# Mutating a minibinder against a Streptomyces membrane protein

The surface covered by this binder was crowded with arginines, some on helices and some on loops, alongside a loop stretch of prolines and glycine. It belongs to a TIGR04222 domain-containing membrane protein from Streptomyces, and the sequence used may be a single domain.

Target sequence: MGGTTRVPAEPHALALLRGGPRAAVVAAVLDLHLRGTVRAGRPGTMRTSGRTSGAPLPALTKAVHASLYRPAGLRQLLERRPVREALGTLRGDLAGAGLLRSFPPGRTRAGRRALRDLRARHPLPAAPDGLSAGDRVLLVALHGDRALTLLAPRFAREAGLTGRGGTTERELRGSWDRGGGGGGFTCGTV

Starting binder, 66 residues in three helices: SDEIESLLDEVFEELFENGEDYRNPRALRRFKRLYFRYKRARRRGRRVGRLEDRLLSIYYEIRASN

This is the structural model for those sequences.
Amino acid sequence: MGGTTRVPAEPHALALLRGGPRAAVVAAVLDLHLRGTVRAGRPGTMRTSGRTSGAPLPALTKAVHASLYRPAGLRQLLERRPVREALGTLRGDLAGAGLLRSFPPGRTRAGRRALRDLRARHPLPAAPDGLSAGDRVLLVALHGDRALTLLAPRFAREAGLTGRGGTTERELRGSWDRGGGGGGFTCGTV
Amino acid sequence: SDEIESLLDEVFEELFENGEDYRNPRALRRFKRLYFRYKRARRRGRRVGRLEDRLLSIYYEIRASN
Repeated sequence: MGGTTRVPAEPHALALLRGGPRAAVVAAVLDLHLRGTVRAGRPGTMRTSGRTSGAPLPALTKAVHASLYRPAGLRQLLERRPVREALGTLRGDLAGAGLLRSFPPGRTRAGRRALRDLRARHPLPAAPDGLSAGDRVLLVALHGDRALTLLAPRFAREAGLTGRGGTTERELRGSWDRGGGGGGFTCGTV
Repeated sequence: SDEIESLLDEVFEELFENGEDYRNPRALRRFKRLYFRYKRARRRGRRVGRLEDRLLSIYYEIRASN
């Protein structure tokens, strides 16, 4: 009924659906960390800590690992071309499955429903005991920083994966505060 | 216009139902307030083009913060 081809099984694809490119890369670096191939470097950065085992990696995960040819933070990883290209392909796959739309970019109703259903089937546990590495990556993909803080707090802190831009107060005078074009008195109907 | 309204309604449903997935709560609150003003203005037959533009601009800010 809900065919396996409609909703991706891969955690980084679910993370992209939930929270966008940043969330997808966080899931990919956590996956690599749990495999022993990535660790935190200087505060806010990550570095490789071992070769991949030769087992095939998903395209985004492979791109992230390759982009750590030098230590890098999350922002730098998001700017690397191989990562951007892998994210673009992944976004296209989600759009082809009807889970994302192009205009305005964002989740469709089907995408929202799929995430709600998956979160209900995979609630965040009270304690991390007994979870496989795969389950940990999936939970982080579905639940974000709450899961990351529960399941990999030290790595998340040291690598700079949690926080904080969404809660940062921006300058009060952004372009939209100027009335978007002005007009009559004090921005008229702005 | 009816297409834009349907689009903004879908965006509102997304942001209202899934606000925790977004990293800019101030912009979410601004979107919500402006959206209700937009719906009221539209019901009253008022011109809404600037409100629609502002709503889309706030939405893109919300996404850029993510």

Nothing was measured in a lab: every structure and outcome here came from computational prediction. Each candidate was made from the best design so far, the incumbent, and compared with it. All mutations were in the binder.

## 1. V11L/R23D/Y60K

The modeled complex suggested that V11L/R23D/Y60K greatly loosened binding. Val11 in helix 1 had grazed the target's Arg101 and Pro104, and Tyr60 in helix 3 had rested on its Pro105. Loop residue Arg23 had paired with target Asp145, though close to Arg22 and Arg164. An acid looked reasonable beside those arginines, but the candidate had no reliable pose, leaving the cause open.

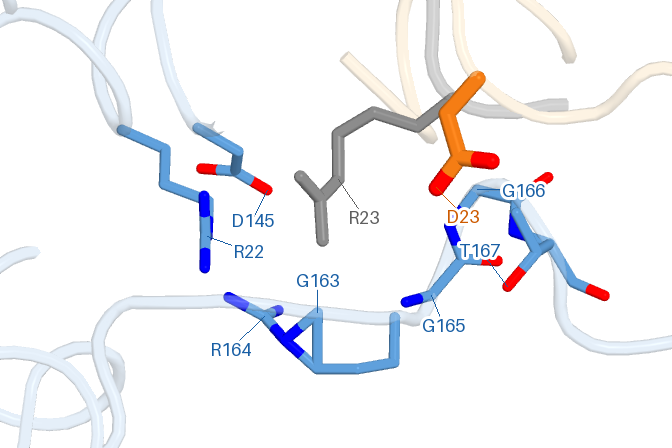
R23D overlaid on the earlier pose near target Arg22, Asp145 and Arg164, with the old side chain gray, the new one orange and target residues blue. In every panel, a dashed line is a polar contact in that particular model; some don't hold up in repeat predictions, and the text doesn't count them.

## 2. L7M/E20L/E61D

Once L7M/E20L/E61D was made, the predicted grip was far looser. Leu7 in helix 1 had leaned on the target's Pro104, loop residue Glu20 had brushed its Arg119, and Glu61 in helix 3 had made no lasting contact. No dependable pose emerged, and these modest contacts did not explain so large a loss.

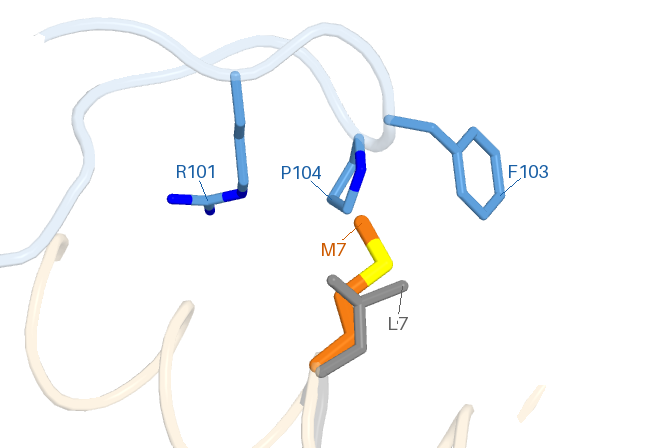
L7M overlaid on the earlier pose, with target Arg101, Phe103 and Pro104.

## 3. E13R/Y60F

With E13R/Y60F in place, predicted binding fell steeply. Glu13 in helix 1 had formed a salt bridge with the target's Arg112, so arginine there may have turned attraction into repulsion. Phenylalanine kept the ring with which Tyr60 had met target Pro105, but lacked its hydroxyl. The pose was too uncertain to separate the two effects.

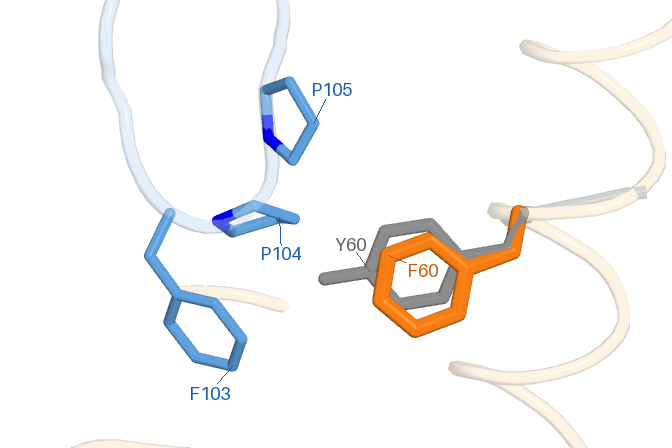
Y60F overlaid on the earlier pose, with target Phe103, Pro104 and Pro105.

## 4. E13D/N18S

On a quick pass, E13D/N18S seemed to hurt predicted binding badly. Aspartate kept the charge Glu13 had offered the target's Arg112, with less reach. Serine shortened loop residue Asn18, which had only skimmed target Arg107, Arg112 and Arg119. Again the binder could not be placed with confidence, and the starting design remained the incumbent.

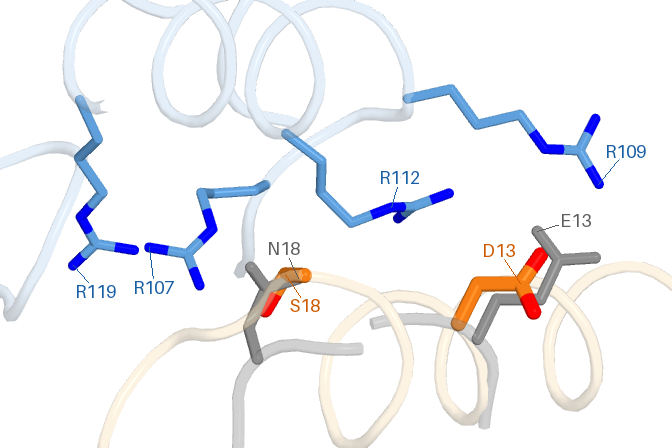
N18S and E13D overlaid on the earlier pose, with target Arg107, Arg109, Arg112 and Arg119.

## 5. E10D/G19P

The model suggested that E10D/G19P tightened binding. In helix 1, Glu10 had paired with the target's Arg101, whereas the shorter Asp10 paired with Arg109. As the binder shifted, its Glu14 traded a salt bridge with Arg107 for one with Arg101, its Glu17 reached Arg116, and its Tyr22 hydrogen-bonded to Arg107.

Binder position 19 made no steady contact before or after, though proline may have stiffened that loop. Neither mutation could be credited alone, and both entered the new incumbent.

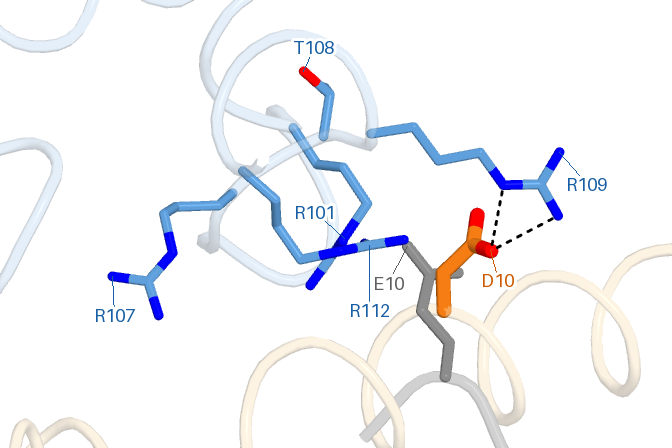
E10D with target Arg101, Arg107, Arg109 and Arg112.

## 6. E14V/Y59K/R63D

After E14V/Y59K/R63D, the binder was expected to hold on far more loosely, and it found no convincing pose. Glu14 in helix 1 had bonded to the target's Arg101 and the backbone of Arg107, which a valine side chain cannot do. In helix 3, Tyr59 had hydrogen-bonded to Arg101 and lain against Pro104 and Pro105. Those losses plausibly outweighed any relief from removing binder Arg63, which had sat near target Arg91.

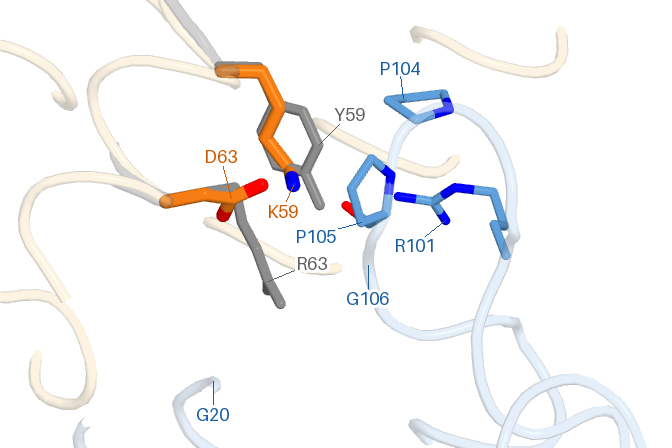
Y59K and R63D overlaid on the earlier pose, with target Arg101, Pro104 and Pro105.

## 7. E17D/S65N

Predicted binding fell with E17D/S65N. Glu17 in helix 1 had bridged the target's Arg112 and Arg116, but Asp17 held only Arg112 in a shifted pose. Position 65 in helix 3 made no regular contact either way. The likeliest reading was that the acid needed glutamate's extra length.

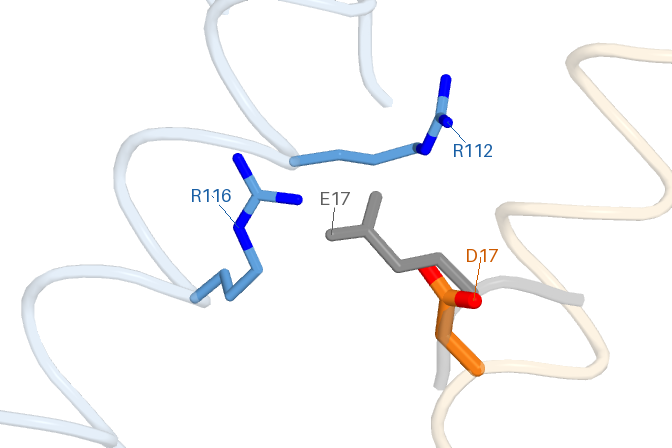
E17D with target Arg112 and Arg116.

## 8. R63L

At first look, R63L seemed to help predicted binding. Arg63 in helix 3 had held a positive charge near the target's Arg91. Leu63 instead settled against target Pro105, and the shifted binder brought its Glu14 against Arg112. Proline's ring offers a small nonpolar surface, so the gain probably came from better packing, less repulsion or both. This candidate became the incumbent.

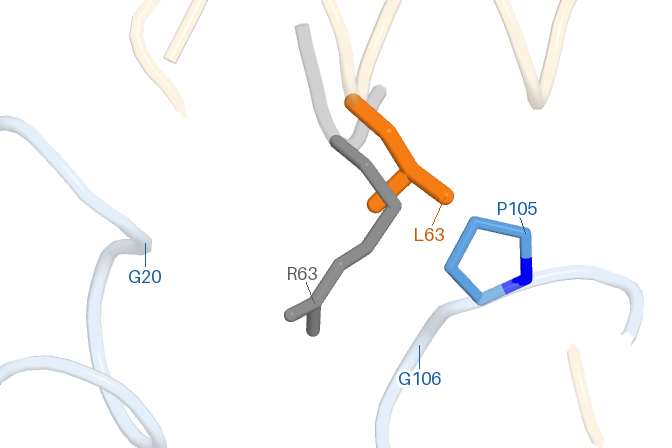
R63L with target Gly20, Pro105 and Gly106.

## 9. D10N/E17L

Modeling indicated that D10N/E17L weakened binding sharply. Both mutations neutralized helix 1 acids: Asp10 had paired with the target's Arg109, and Glu17 with Arg112 and Arg116. The binder took a different pose, with Asn10 on target Pro21 and Leu17 against Gly19, Gly106 and Arg107. The lost salt bridges had apparently helped hold the helix in position.

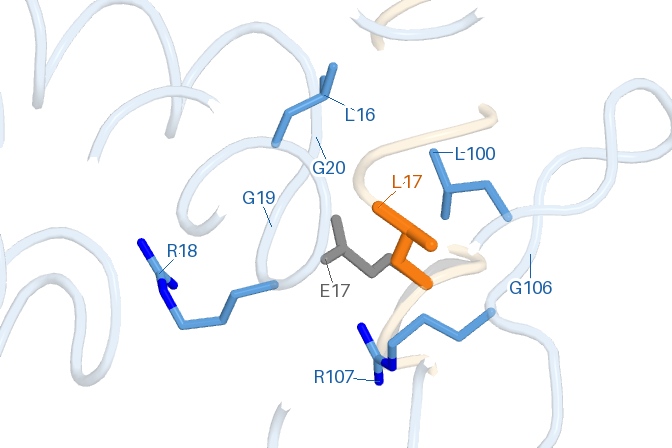
E17L, with the old binder overlaid on the new pose, near target Gly19, Gly106 and Arg107.

## 10. P19I/N66H

Once P19I/N66H was introduced, the computed grip was much weaker. In the binder's loop, Ile19 reached the target's Leu172 and Trp176, where Pro19 had had no steady partner. At the binder's end, His66 pressed on target Gly19, which Asn66 had only grazed.

The pose shifted, and binder Glu14 left Arg101 for Arg107, while Asp10 gained salt bridges. Losing proline's rigidity may have mattered, but the contacts gave no clear explanation.

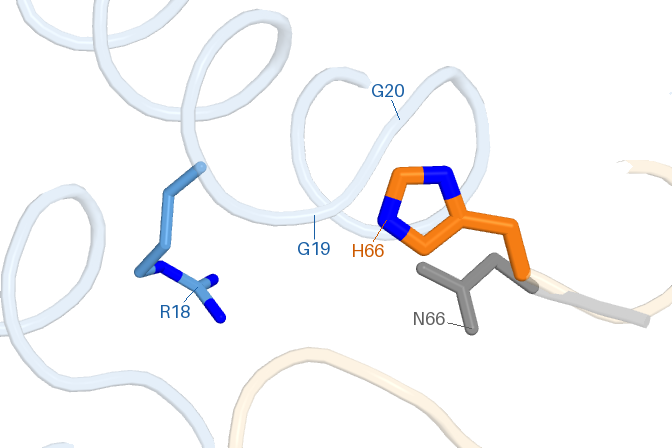
N66H with target Arg18, Gly19 and Gly20.

## 11. E13D

With E13D alone, predicted binding stayed about level, and the incumbent was kept. By now Glu13 in helix 1 only brushed the target's Arg112, and Asp13 did the same despite a shift in pose. Length seemed unimportant for so marginal a contact. This did not clear E13D in candidate 4, where Glu13 had started with a salt bridge.

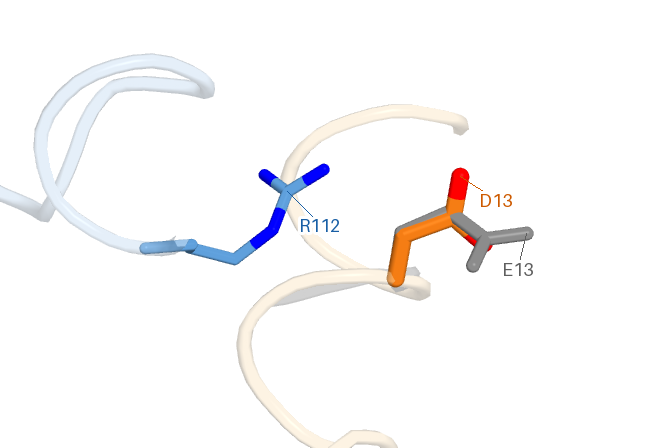
E13D beside target Arg112, with the old binder overlaid on the new pose.

## 12. E14A/L28M

A quick read of E14A/L28M pointed to much poorer predicted binding. Ala14 kept a backbone hydrogen bond to the target's Arg107 and contact with Arg112, but lost Glu14's salt bridge to Arg101. The binder shifted, and its Tyr59 also let go of Arg101. Position 28 in helix 2 stayed off the interface, making the missing glutamate the likelier cause.

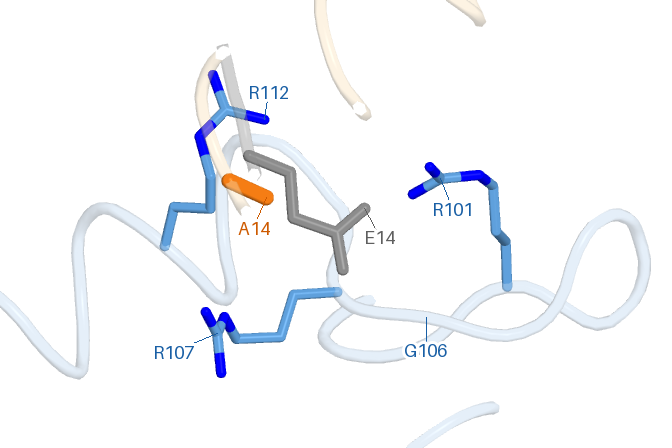
E14A with target Arg101, Gly106, Arg107 and Arg112.

## 13. S6K/V11R/N18E

The modeled complex suggested that S6K/V11R/N18E strengthened binding. In helix 1, position 6 stayed clear of the target, while Arg11 lay against target Arg101, which Val11 had scarcely reached, despite their like charges. Loop residue Glu18 lost Asn18's hydrogen bond to target Arg119 and only skimmed it and Arg107.

Those contacts hardly explained the gain, but the accompanying shift might have. Binder Asp10 added salt bridges to Arg101 and Arg112, and Leu63 reached Pro104, although Leu7 lost its packing and Arg23 lost its bridge to target Asp145. All three mutations were carried into the new incumbent.

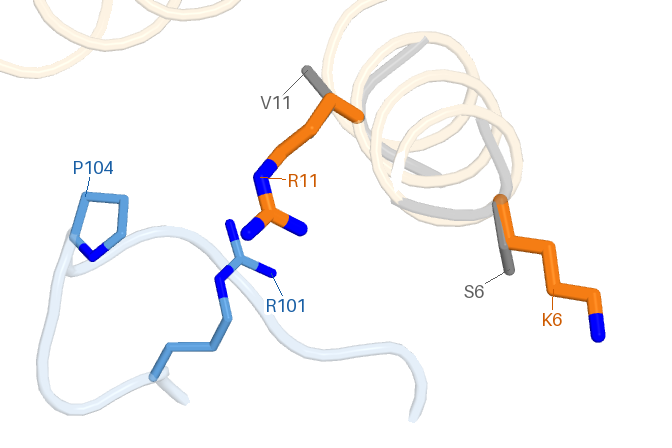
V11R and S6K near target Arg101 and Pro104, with the old binder overlaid on the new pose.

## 14. D10W

Once D10W was made, the binder was predicted to grip far less tightly. Asp10 had been paired with the target's Arg101, Arg109 and Arg112. The bulky, uncharged Trp10 instead lay on target Phe103 and Pro104 in a different pose. Aromatic packing was apparently a poor substitute for a small acid amid arginines.

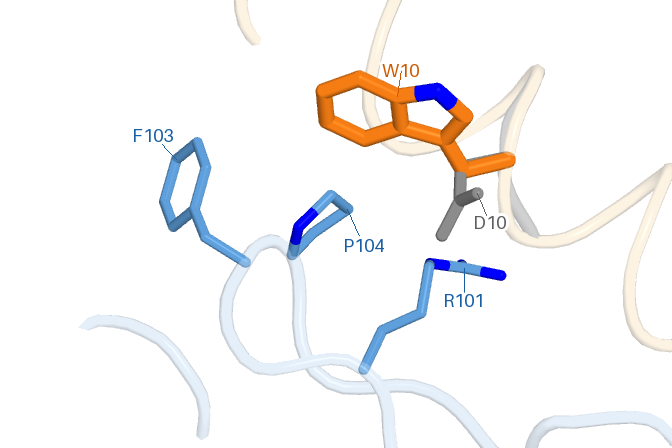
D10W near target Arg101, Phe103 and Pro104, with the old binder overlaid on the new pose.

## 15. L51Y

With L51Y, computed binding was essentially unchanged. Neither leucine nor tyrosine at this helix 3 position touched the target consistently, so the larger ring presumably had little to act on. The incumbent stayed.

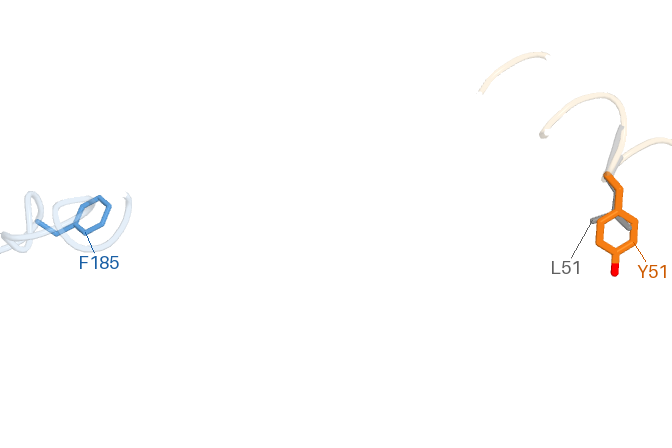
L51Y with target Phe185.

## 16. P25K/R26K/L51T

On a quick pass, P25K/R26K/L51T seemed neutral for predicted binding. In helix 2, Lys25 gave up Pro25's contact with the target's Arg164, while positions 26 and 51 remained off the interface. Binder Asp10 also lost its bridge to Arg101. These contacts appeared dispensable here, but nothing was gained, so the incumbent stood.

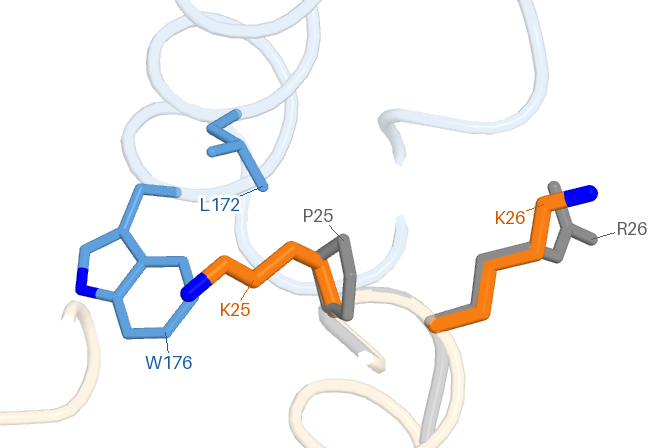
P25K and R26K near target Leu172 and Trp176, with the old binder overlaid on the new pose.

## What this target wants

The best design was candidate 13, carrying S6K/E10D/V11R/N18E/G19P/R63L. It was predicted to bind far better than the start, with a confidently modeled interface.

Final sequence: SDEIEKLLDDRFEELFEEPEDYRNPRALRRFKRLYFRYKRARRRGRRVGRLEDRLLSIYYEILASN

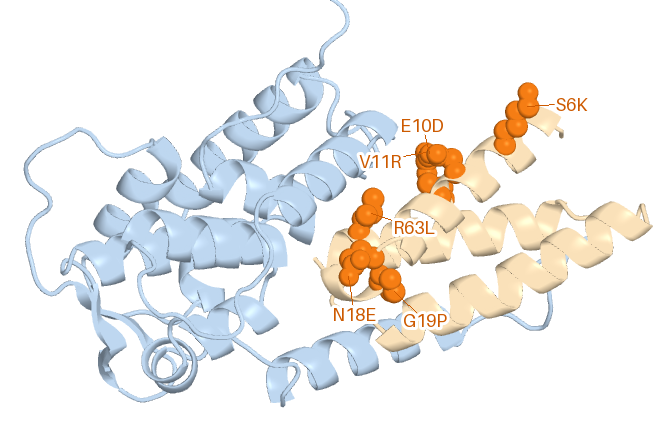
The whole final complex, with the target pale blue, the binder pale orange and side chains that differ from the start as orange spheres.

Above all, the predictions favored acids along helix 1, matched in length to the target's arginines. That meant a short Asp10 among Arg101, Arg109 and Arg112, Glu14 joining Arg101 to the Arg107 backbone, and a long Glu17 spanning Arg112 and Arg116. In the binder's loop, Asp21 paired with Arg107 and Arg119 and Tyr22 hydrogen-bonded to Arg107, though neither was mutated.

On helix 3, they favored aromatic and nonpolar side chains over the target's proline loop: Tyr59 and Tyr60 on Pro104, and Leu63 across Pro104 to Gly106. Only Leu63 was tested alone. Binder positions 25, 26 and 51 tolerated the substitutions tried.

The predictions argued against neutralizing the acids at 10, 14 or 17, shortening Glu17, or putting arginine at 63. Positive charge was not ruled out everywhere, since Arg11 arrived in an improved candidate. New hydrophobic contacts, however, never made up for losing a central acid.